User: The target is a DUF4178 domain-containing protein from the Asgard group, possibly just one domain of it: MKPKNQELRRIVCAVGGSQVTVEVGEVFYCEFSRHGSVGEDAEFEIDDTTVFTHERTETEYLYPERMKPGWTGGDAERGKWYFKAHRPGKATLTVRTMFRFEVQDVCRIEITVVF
The starting antibody Fv is: VH: QVQLTESGPGLVAPSQSLSITCTVSGFSLTDYPVHWVRQPPGKGLEWLVVIDLDDETGYNSALKSRLSISKDNSKSQVFLKMNSLQTDDTAMYYCARFRPPDYWGQGTTLTVSS VL: DIELTQSPATLSVTPGDSVSLSCRASQSVTDSLHWYQQKSHESPRLLIKYISELDSGIPSRFSGSGSGTDFTLSINSVETEDFGMYFCQQRGIDAYTFGGGTKLEIK

A model of the two together, with the target as the first chain:
Amino acid sequence: MKPKNQELRRIVCAVGGSQVTVEVGEVFYCEFSRHGSVGEDAEFEIDDTTVFTHERTETEYLYPERMKPGWTGGDAERGKWYFKAHRPGKATLTVRTMFRFEVQDVCRIEITVVF
Amino acid sequence: QVQLTESGPGLVAPSQSLSITCTVSGFSLTDYPVHWVRQPPGKGLEWLVVIDLDDETGYNSALKSRLSISKDNSKSQVFLKMNSLQTDDTAMYYCARFRPPDYWGQGTTLTVSS
Amino acid sequence: DIELTQSPATLSVTPGDSVSLSCRASQSVTDSLHWYQQKSHESPRLLIKYISELDSGIPSRFSGSGSGTDFTLSINSVETEDFGMYFCQQRGIDAYTFGGGTKLEIK
Repeated sequence: MKPKNQELRRIVCAVGGSQVTVEVGEVFYCEFSRHGSVGEDAEFEIDDTTVFTHERTETEYLYPERMKPGWTGGDAERGKWYFKAHRPGKATLTVRTMFRFEVQDVCRIEITVVF
Repeated sequence: QVQLTESGPGLVAPSQSLSITCTVSGFSLTDYPVHWVRQPPGKGLEWLVVIDLDDETGYNSALKSRLSISKDNSKSQVFLKMNSLQTDDTAMYYCARFRPPDYWGQGTTLTVSS
Repeated sequence: DIELTQSPATLSVTPGDSVSLSCRASQSVTDSLHWYQQKSHESPRLLIKYISELDSGIPSRFSGSGSGTDFTLSINSVETEDFGMYFCQQRGIDAYTFGGGTKLEIK
């Protein structure tokens, strides 16, 4: 049995950018939302994956009852991108929100990894 | 329950070497870095050295030539060595895990005296 | 290396007073600026993490603020259990650094 109660750090991308410090071996996450059928999407980019990497994505539909046959536009989602820090250094997480394949907002989080 | 416990020699003569051990429980040394910090009597805290989950290390630059750190993951032990001890190395020595929540050992006193 | 200068060195106060403790960095630091309390014969205890976040179980009379090089720990209405030493700490890529401490003592 592994009674590891992980309270993972949630990182938030603020207008004008953010700086966040995490430790080697730490898992942290960024929240996102998207609504594909109305053209809303979100994506990320990491400029140095030797410093930290994307580990997994979790998503859920906001209105699962609207995913039945005969409905349209019920595919709104929220999700978490999980990342893991690997070595001391700095790298930037860039988050983009999209509408109909055009970038609406760009937000940059500078991640500093310490021991 | 996370716990760190230091053990060391207590009293050492000048010019000798320090060896102290940090024994951890409630977490794995493959998941968290462990740090050493010292505190001279009545004075502030001084960070010394860290070893991470992949055996990478970081050192206080002023003390690097006298310090070494190693660990044994299977025994849940971290080892600090410090050479060429002088009387101003007299301090309480702590091991700590700094990823919040923080955990500190109770410390072990080293006295360097003739 | 980053140096942290804490002021004042000693604060003498009466329970119920509100106080602010200063931590100044020699150069800009990241959000990894933390505050510790240490009582006589005890290990340090984390109070404030990442400039302004209370650690679990820390009373709300403690708060932290600041950015760049200037940081403040505030205690609203000091209680008798709050007397002791307070240290700031920064965690950097190359080294961790502690401030020299502020002693909070009863007047």
Where do they meet?

Expert: On the target's strands and loops around R9, Q19 to E26, K84 to K90 and T112 to F115. VH surrounds the terminal F115 and reaches E23 and V24, while VL meets R9, T21 and the patch around P88. Numbering is sequential along each chain, and residues without a VH or VL label belong to the target. All structures and outcomes here are computed predictions, not measurements.

User: What does VH G58L/VL S32N do to the strength of the complex?

Expert: It is predicted to weaken it greatly. VH L58 rests against F115, which glycine only grazes, and VL N32 keeps serine's contact with T21. But the binder shifts, losing the VL Y50 hydrogen bond to R9 and the VL R91 salt bridge to E23. The larger side chains may not fit the original pose.

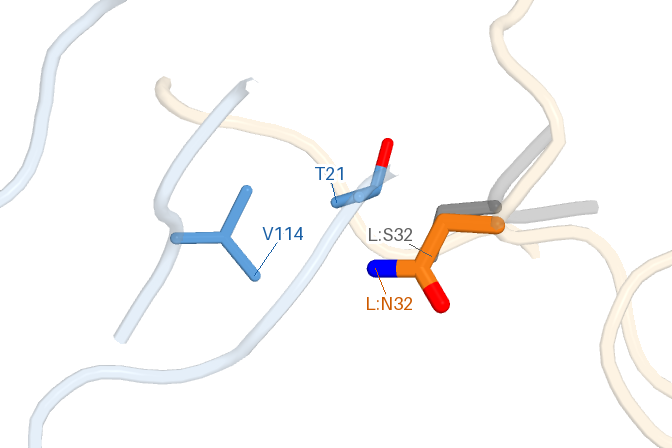
VL S32N near T21 and V114, with the old side chain gray, the new one orange and target residues blue. Dashes in these pictures mark polar contacts in a single prediction; the text follows the consensus of the predictions, so the two can differ.

User: Would VH P33H/VL I93T be a gain or a loss for binding?

Expert: A large predicted loss. In the reference, VH P33 touches F115 and VL I93 lies across P88, G89, K90 and T112. Both edits make nonpolar contacts more polar, but the mutant cannot be placed reliably, so the cause is uncertain.

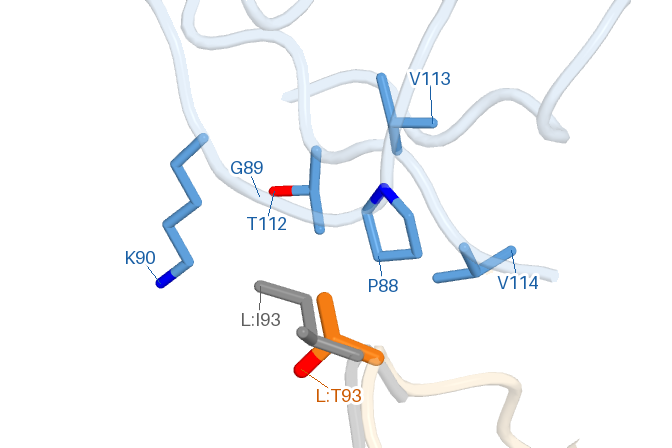
VL I93T beside P88, G89, K90 and T112.

User: Could VH V50A/F98Y give the binder a tighter hold?

Expert: No, the modelled hold is far looser, with no dependable pose. Alanine trims VH V50 where it meets F115, perhaps leaving a gap, while tyrosine adds a hydroxyl to VH F98, which only skims E23.

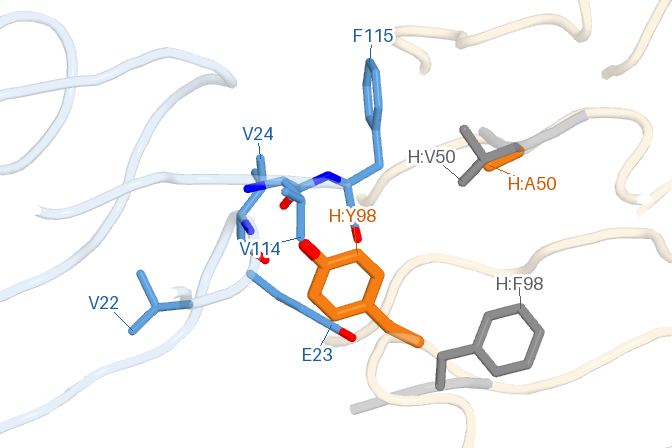
VH V50A/F98Y laid onto the reference pose near E23 and F115.

User: Which binds more strongly, VH V50Y/D52L or the reference?

Expert: The reference, by a wide predicted margin. Both original residues touch F115, and bulkier ones may crowd it, though the mutant's placement is too uncertain to tell.

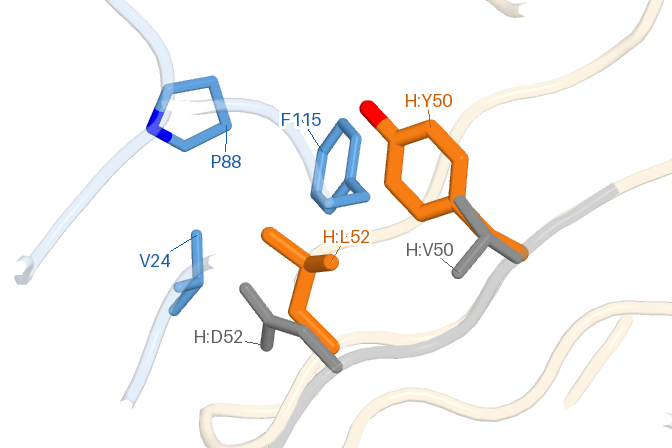
VH V50Y/D52L laid onto the reference pose near V24 and F115.

User: How does VH E56R/VL Y96F affect the strength of the complex?

Expert: It strengthens it in the prediction, and this mutant becomes the reference. VH E56 hardly reaches F115, whereas arginine lies along R87 and F115 and hydrogen-bonds to the H86 backbone. VL F96 gives up tyrosine's hydrogen bond to the F115 backbone but nestles against both V114 and F115, a suitably hydrophobic pair. Either edit could be responsible.

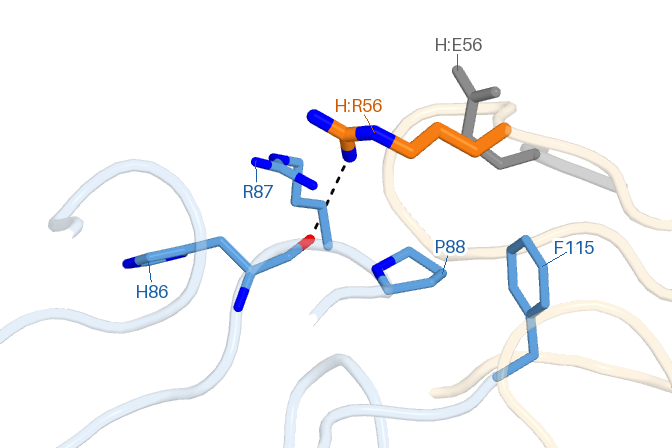
VH E56R beside H86, R87 and F115.

User: Is VH Y32R/L53N a gain or a loss?

Expert: A large computed loss. VH R32 bonds to the G25 backbone, where tyrosine only brushes Q6, and VL D31 gains a salt bridge to R9. However, VH N53 gives up leucine's close fit against V24 and G25, and VH D52 and VL F96 lose V24 and V114 respectively. The new polar bonds apparently cannot replace that packing.

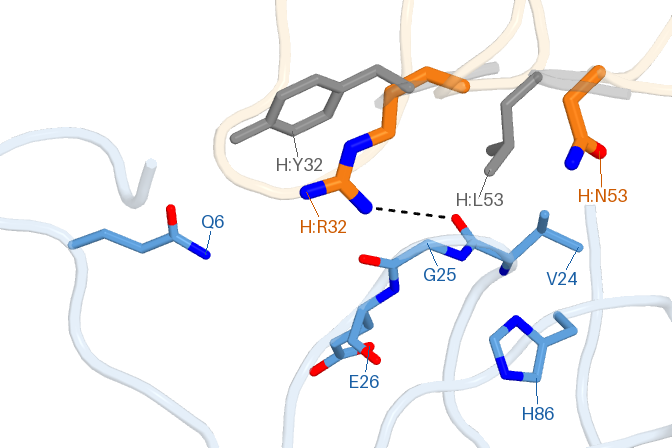
VH Y32R/L53N near Q6, V24 and G25.

User: Could VL D31N/S32T tighten the hold?

Expert: No, it is expected to be much looser, and no convincing pose emerges. VL D31 normally hydrogen-bonds to both the backbone and side chain of T21, with VL S32 alongside. Removing a charge and adding a methyl group are small changes, so this spot may be exacting.

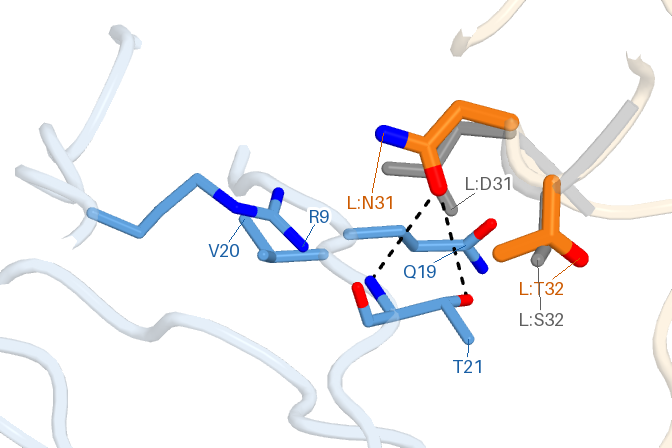
VL D31N/S32T near R9, V20 and T21.

User: How does VH R56E/VL I93V rank against the reference?

Expert: The reference is predicted to bind more strongly. Returning to glutamate removes the H86 bond and R87 contact. The shorter VL V93 still covers P88 and G89 but misses K90 and T112, so both edits shrink the interface.

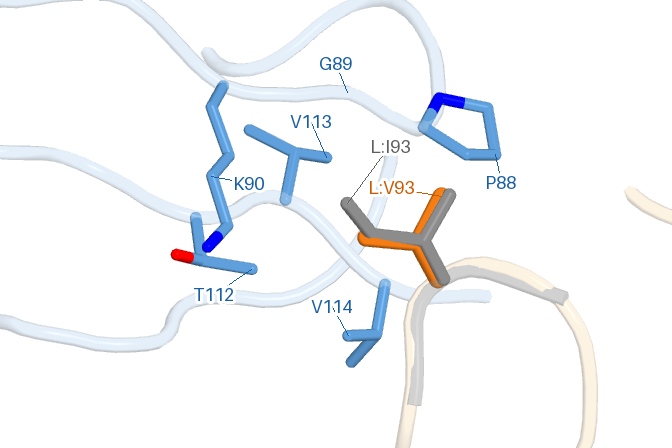
VL I93V beside P88, G89, K90 and T112.

User: What does VH D52S/VL D31L do to the complex?

Expert: It weakens it sharply in the model. VH S52 keeps F115 but loses V24, and the leucine in VL cannot make aspartate's side-chain hydrogen bonds at T21. The binder moves, also breaking the bonds from VL T30 to T21 and VH R56 to H86.

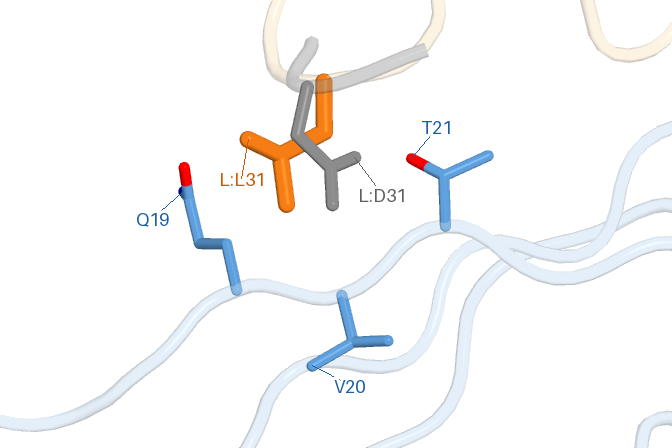
VL D31L near Q19, V20 and T21.

User: Would VH D54T/VL S32H be a gain or a loss?

Expert: A heavy predicted loss, without a trustworthy pose. VH D54 only grazes H86, while VL S32 sits against T21, where a histidine ring may lack room. Every mutant so far that enlarges this serine fares badly, though each carries a second edit.

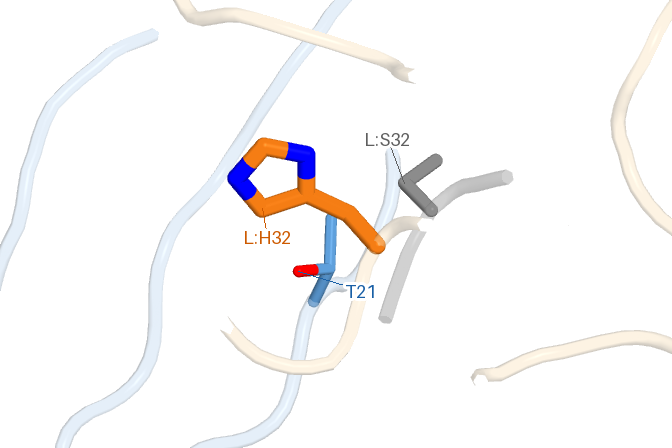
VL S32H beside T21.

User: Could VH G58A/VL R91S give a tighter hold?

Expert: No, a far looser one is predicted. VH A58 adds contact with F115, and VL 91 only skims V114 before and after. Yet the pose moves, costing VH R99 its backbone bond to E23 and VL D31 its fit against V20 and T21. As with leucine, a side chain at VH 58 may displace the binder.

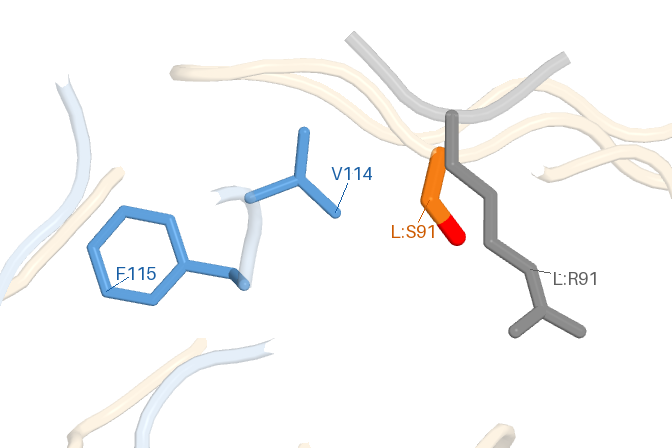
VL R91S near V114 and F115.

User: Which binds more strongly, VH P33N/D54Y or the reference?

Expert: The mutant appears stronger in the prediction and becomes the reference. VH N33 trades proline's contacts with E23 and F115 for hydrogen bonds to E23 and the V24 backbone. VH Y54 reaches farther than aspartate, laying its ring against V24 and H86 and hydrogen-bonding to H86. VL D31 also gains an R9 salt bridge and a backbone bond to Q19, although VL I93 loses P88 and VL F96 loses F115.

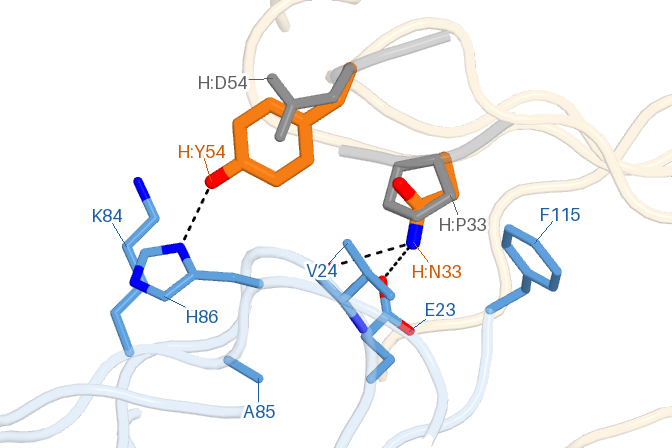
VH P33N/D54Y near E23, V24, H86 and F115.

User: What does VH N33P/R56E do to the strength of the complex?

Expert: Nothing notable is predicted, and the reference stays. Proline swaps the hydrogen bonds for close contact with E23, V24 and F115, while glutamate lets go of H86 and R87. Undoing both earlier edits costs little, which suggests that the retained VH Y54 supplies much of the benefit.

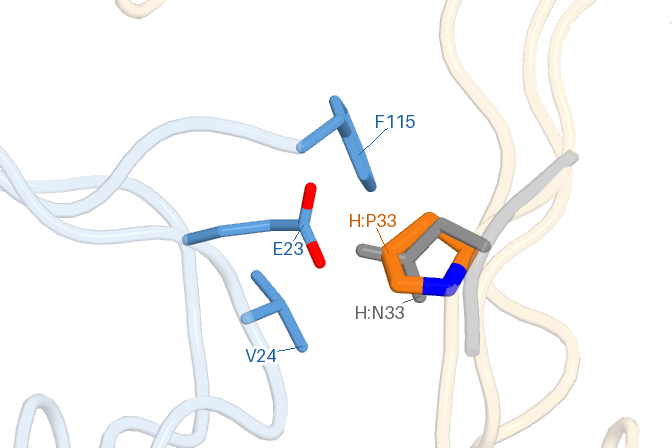
VH N33P beside E23, V24 and F115.

User: Is VH S28M/VL D31F a gain or a loss?

Expert: A large loss in the model. VH 28 makes no lasting contact either way. Phenylalanine at VL 31 forfeits the R9 salt bridge and the bonds to Q19 and T21, and VL T30 loses its T21 bond too. Losing that polar network is the likelier cause.

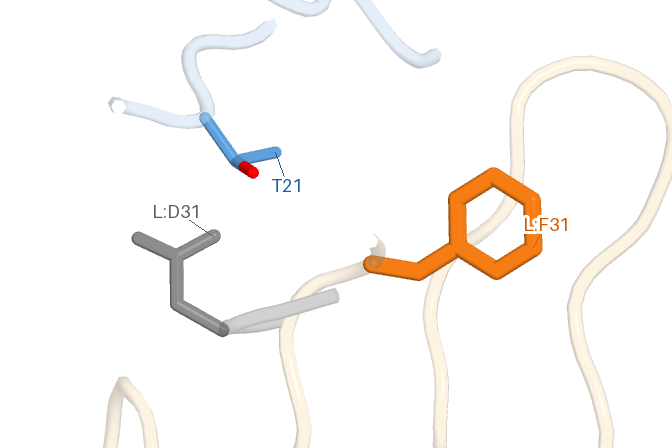
VL D31F near T21, with the reference binder laid onto the mutant's pose.

User: Could VH Y54R/VL Y50L tighten the hold?

Expert: No, the computed hold is much looser. VH R54 finds no stable partner, abandoning V24 and H86. VL L50 still touches R9 but has no hydroxyl to bond with it, and VL D31 loses its Q19 bond.

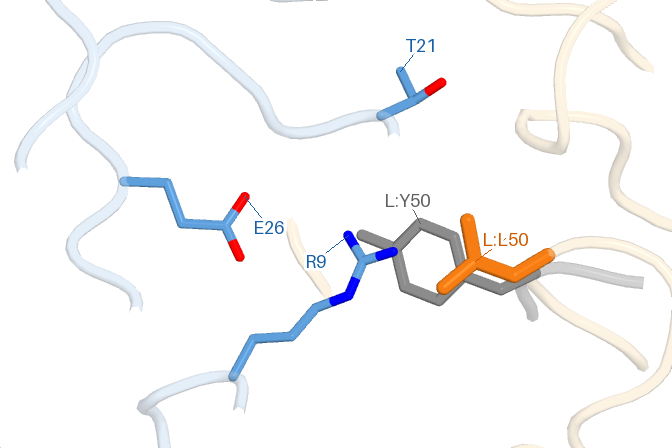
VL Y50L near R9, T21 and E26.

User: How does VH V50D/D52F rank against the reference?

Expert: The reference is expected to bind far more strongly, and the mutant has no reliable placement. Aspartate would put a charge against F115, and phenylalanine may overfill the space by V24 and F115.

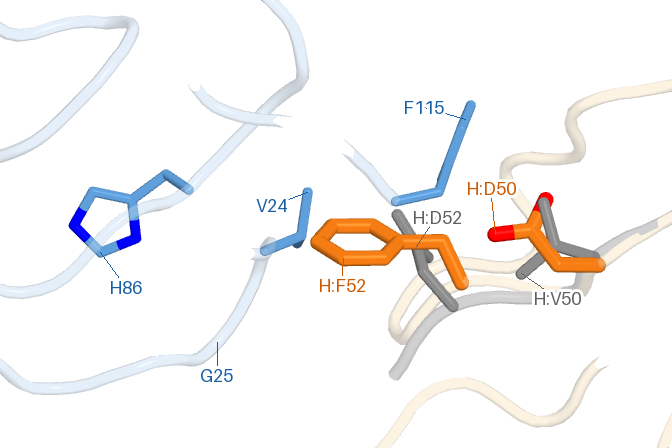
VH V50D/D52F laid onto the reference pose near V24 and F115.

User: What does VH R97A/R99N do to the complex?

Expert: It is predicted to weaken it greatly. VH 97 has no persistent target contact, though it could support the loop. VH N99 bonds to E26 but lacks arginine's E23 salt bridge and its hydrogen bonds to E23 and V24. VL R91 takes up a salt bridge to E23, apparently without making up the difference.

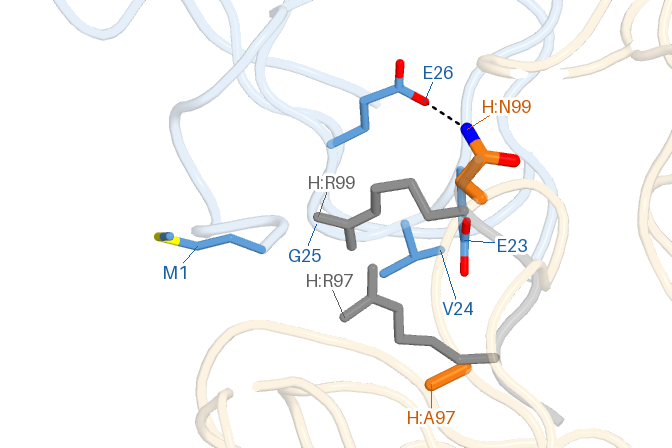
VH R97A/R99N near E23, V24 and E26.

User: Would VH G26I/F27L be a gain or a loss?

Expert: Neither, by the prediction, so the reference stays. Neither position engages the target steadily before or after, and VL F96 regains contact with F115 to no evident effect.

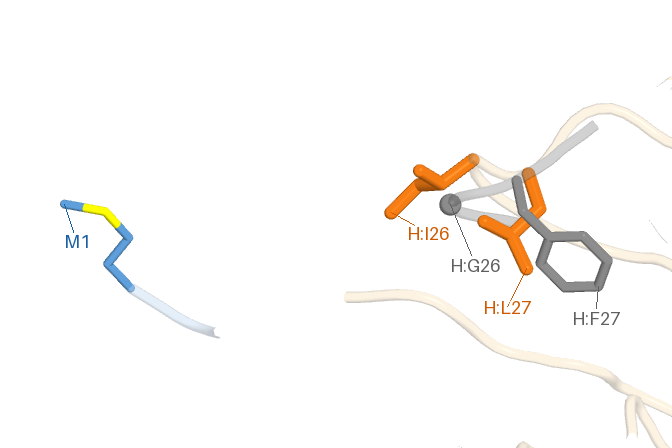
VH G26I/F27L near M1.

User: Which design is best overall?

Expert: The one carrying VH P33N/D54Y/E56R and VL Y96F, which has a confidently modelled interface and is predicted to bind far better than the start: VH: QVQLTESGPGLVAPSQSLSITCTVSGFSLTDYNVHWVRQPPGKGLEWLVVIDLYDRTGYNSALKSRLSISKDNSKSQVFLKMNSLQTDDTAMYYCARFRPPDYWGQGTTLTVSS VL: DIELTQSPATLSVTPGDSVSLSCRASQSVTDSLHWYQQKSHESPRLLIKYISELDSGIPSRFSGSGSGTDFTLSINSVETEDFGMYFCQQRGIDAFTFGGGTKLEIK

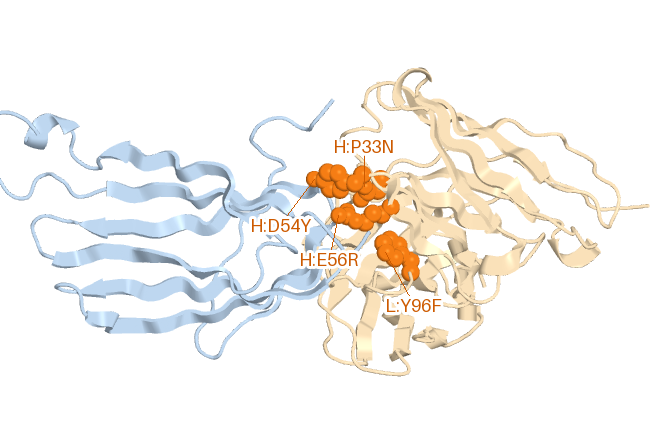
The final complex, with the target pale blue, the binder pale orange and the changed side chains as orange spheres.

User: What does this target want from a binder?

Expert: The edits come in pairs, so preferences at single positions are inferences. The predictions favor charged anchors at two spots: VH R99 at E23, and VL D31 at R9 and T21, supported by hydrogen bonds from VL T30 and Y50. Around V24 and H86, they favor leucine at VH 53 and a ring that can hydrogen-bond, tyrosine, at VH 54.

F115 seems best enclosed by VH H35, V50 and D52, with VL F96 against V114 and VL I93 long enough to reach K90 and T112. With VH Y54 present, VH N33 with R56 and VH P33 with E56 do about equally well.

The predictions argue against enlarging VH G58 or VL S32, replacing VH V50 or D52, and removing either anchor's charge. An added contact appears to be worth little if it pushes the binder away from those anchors.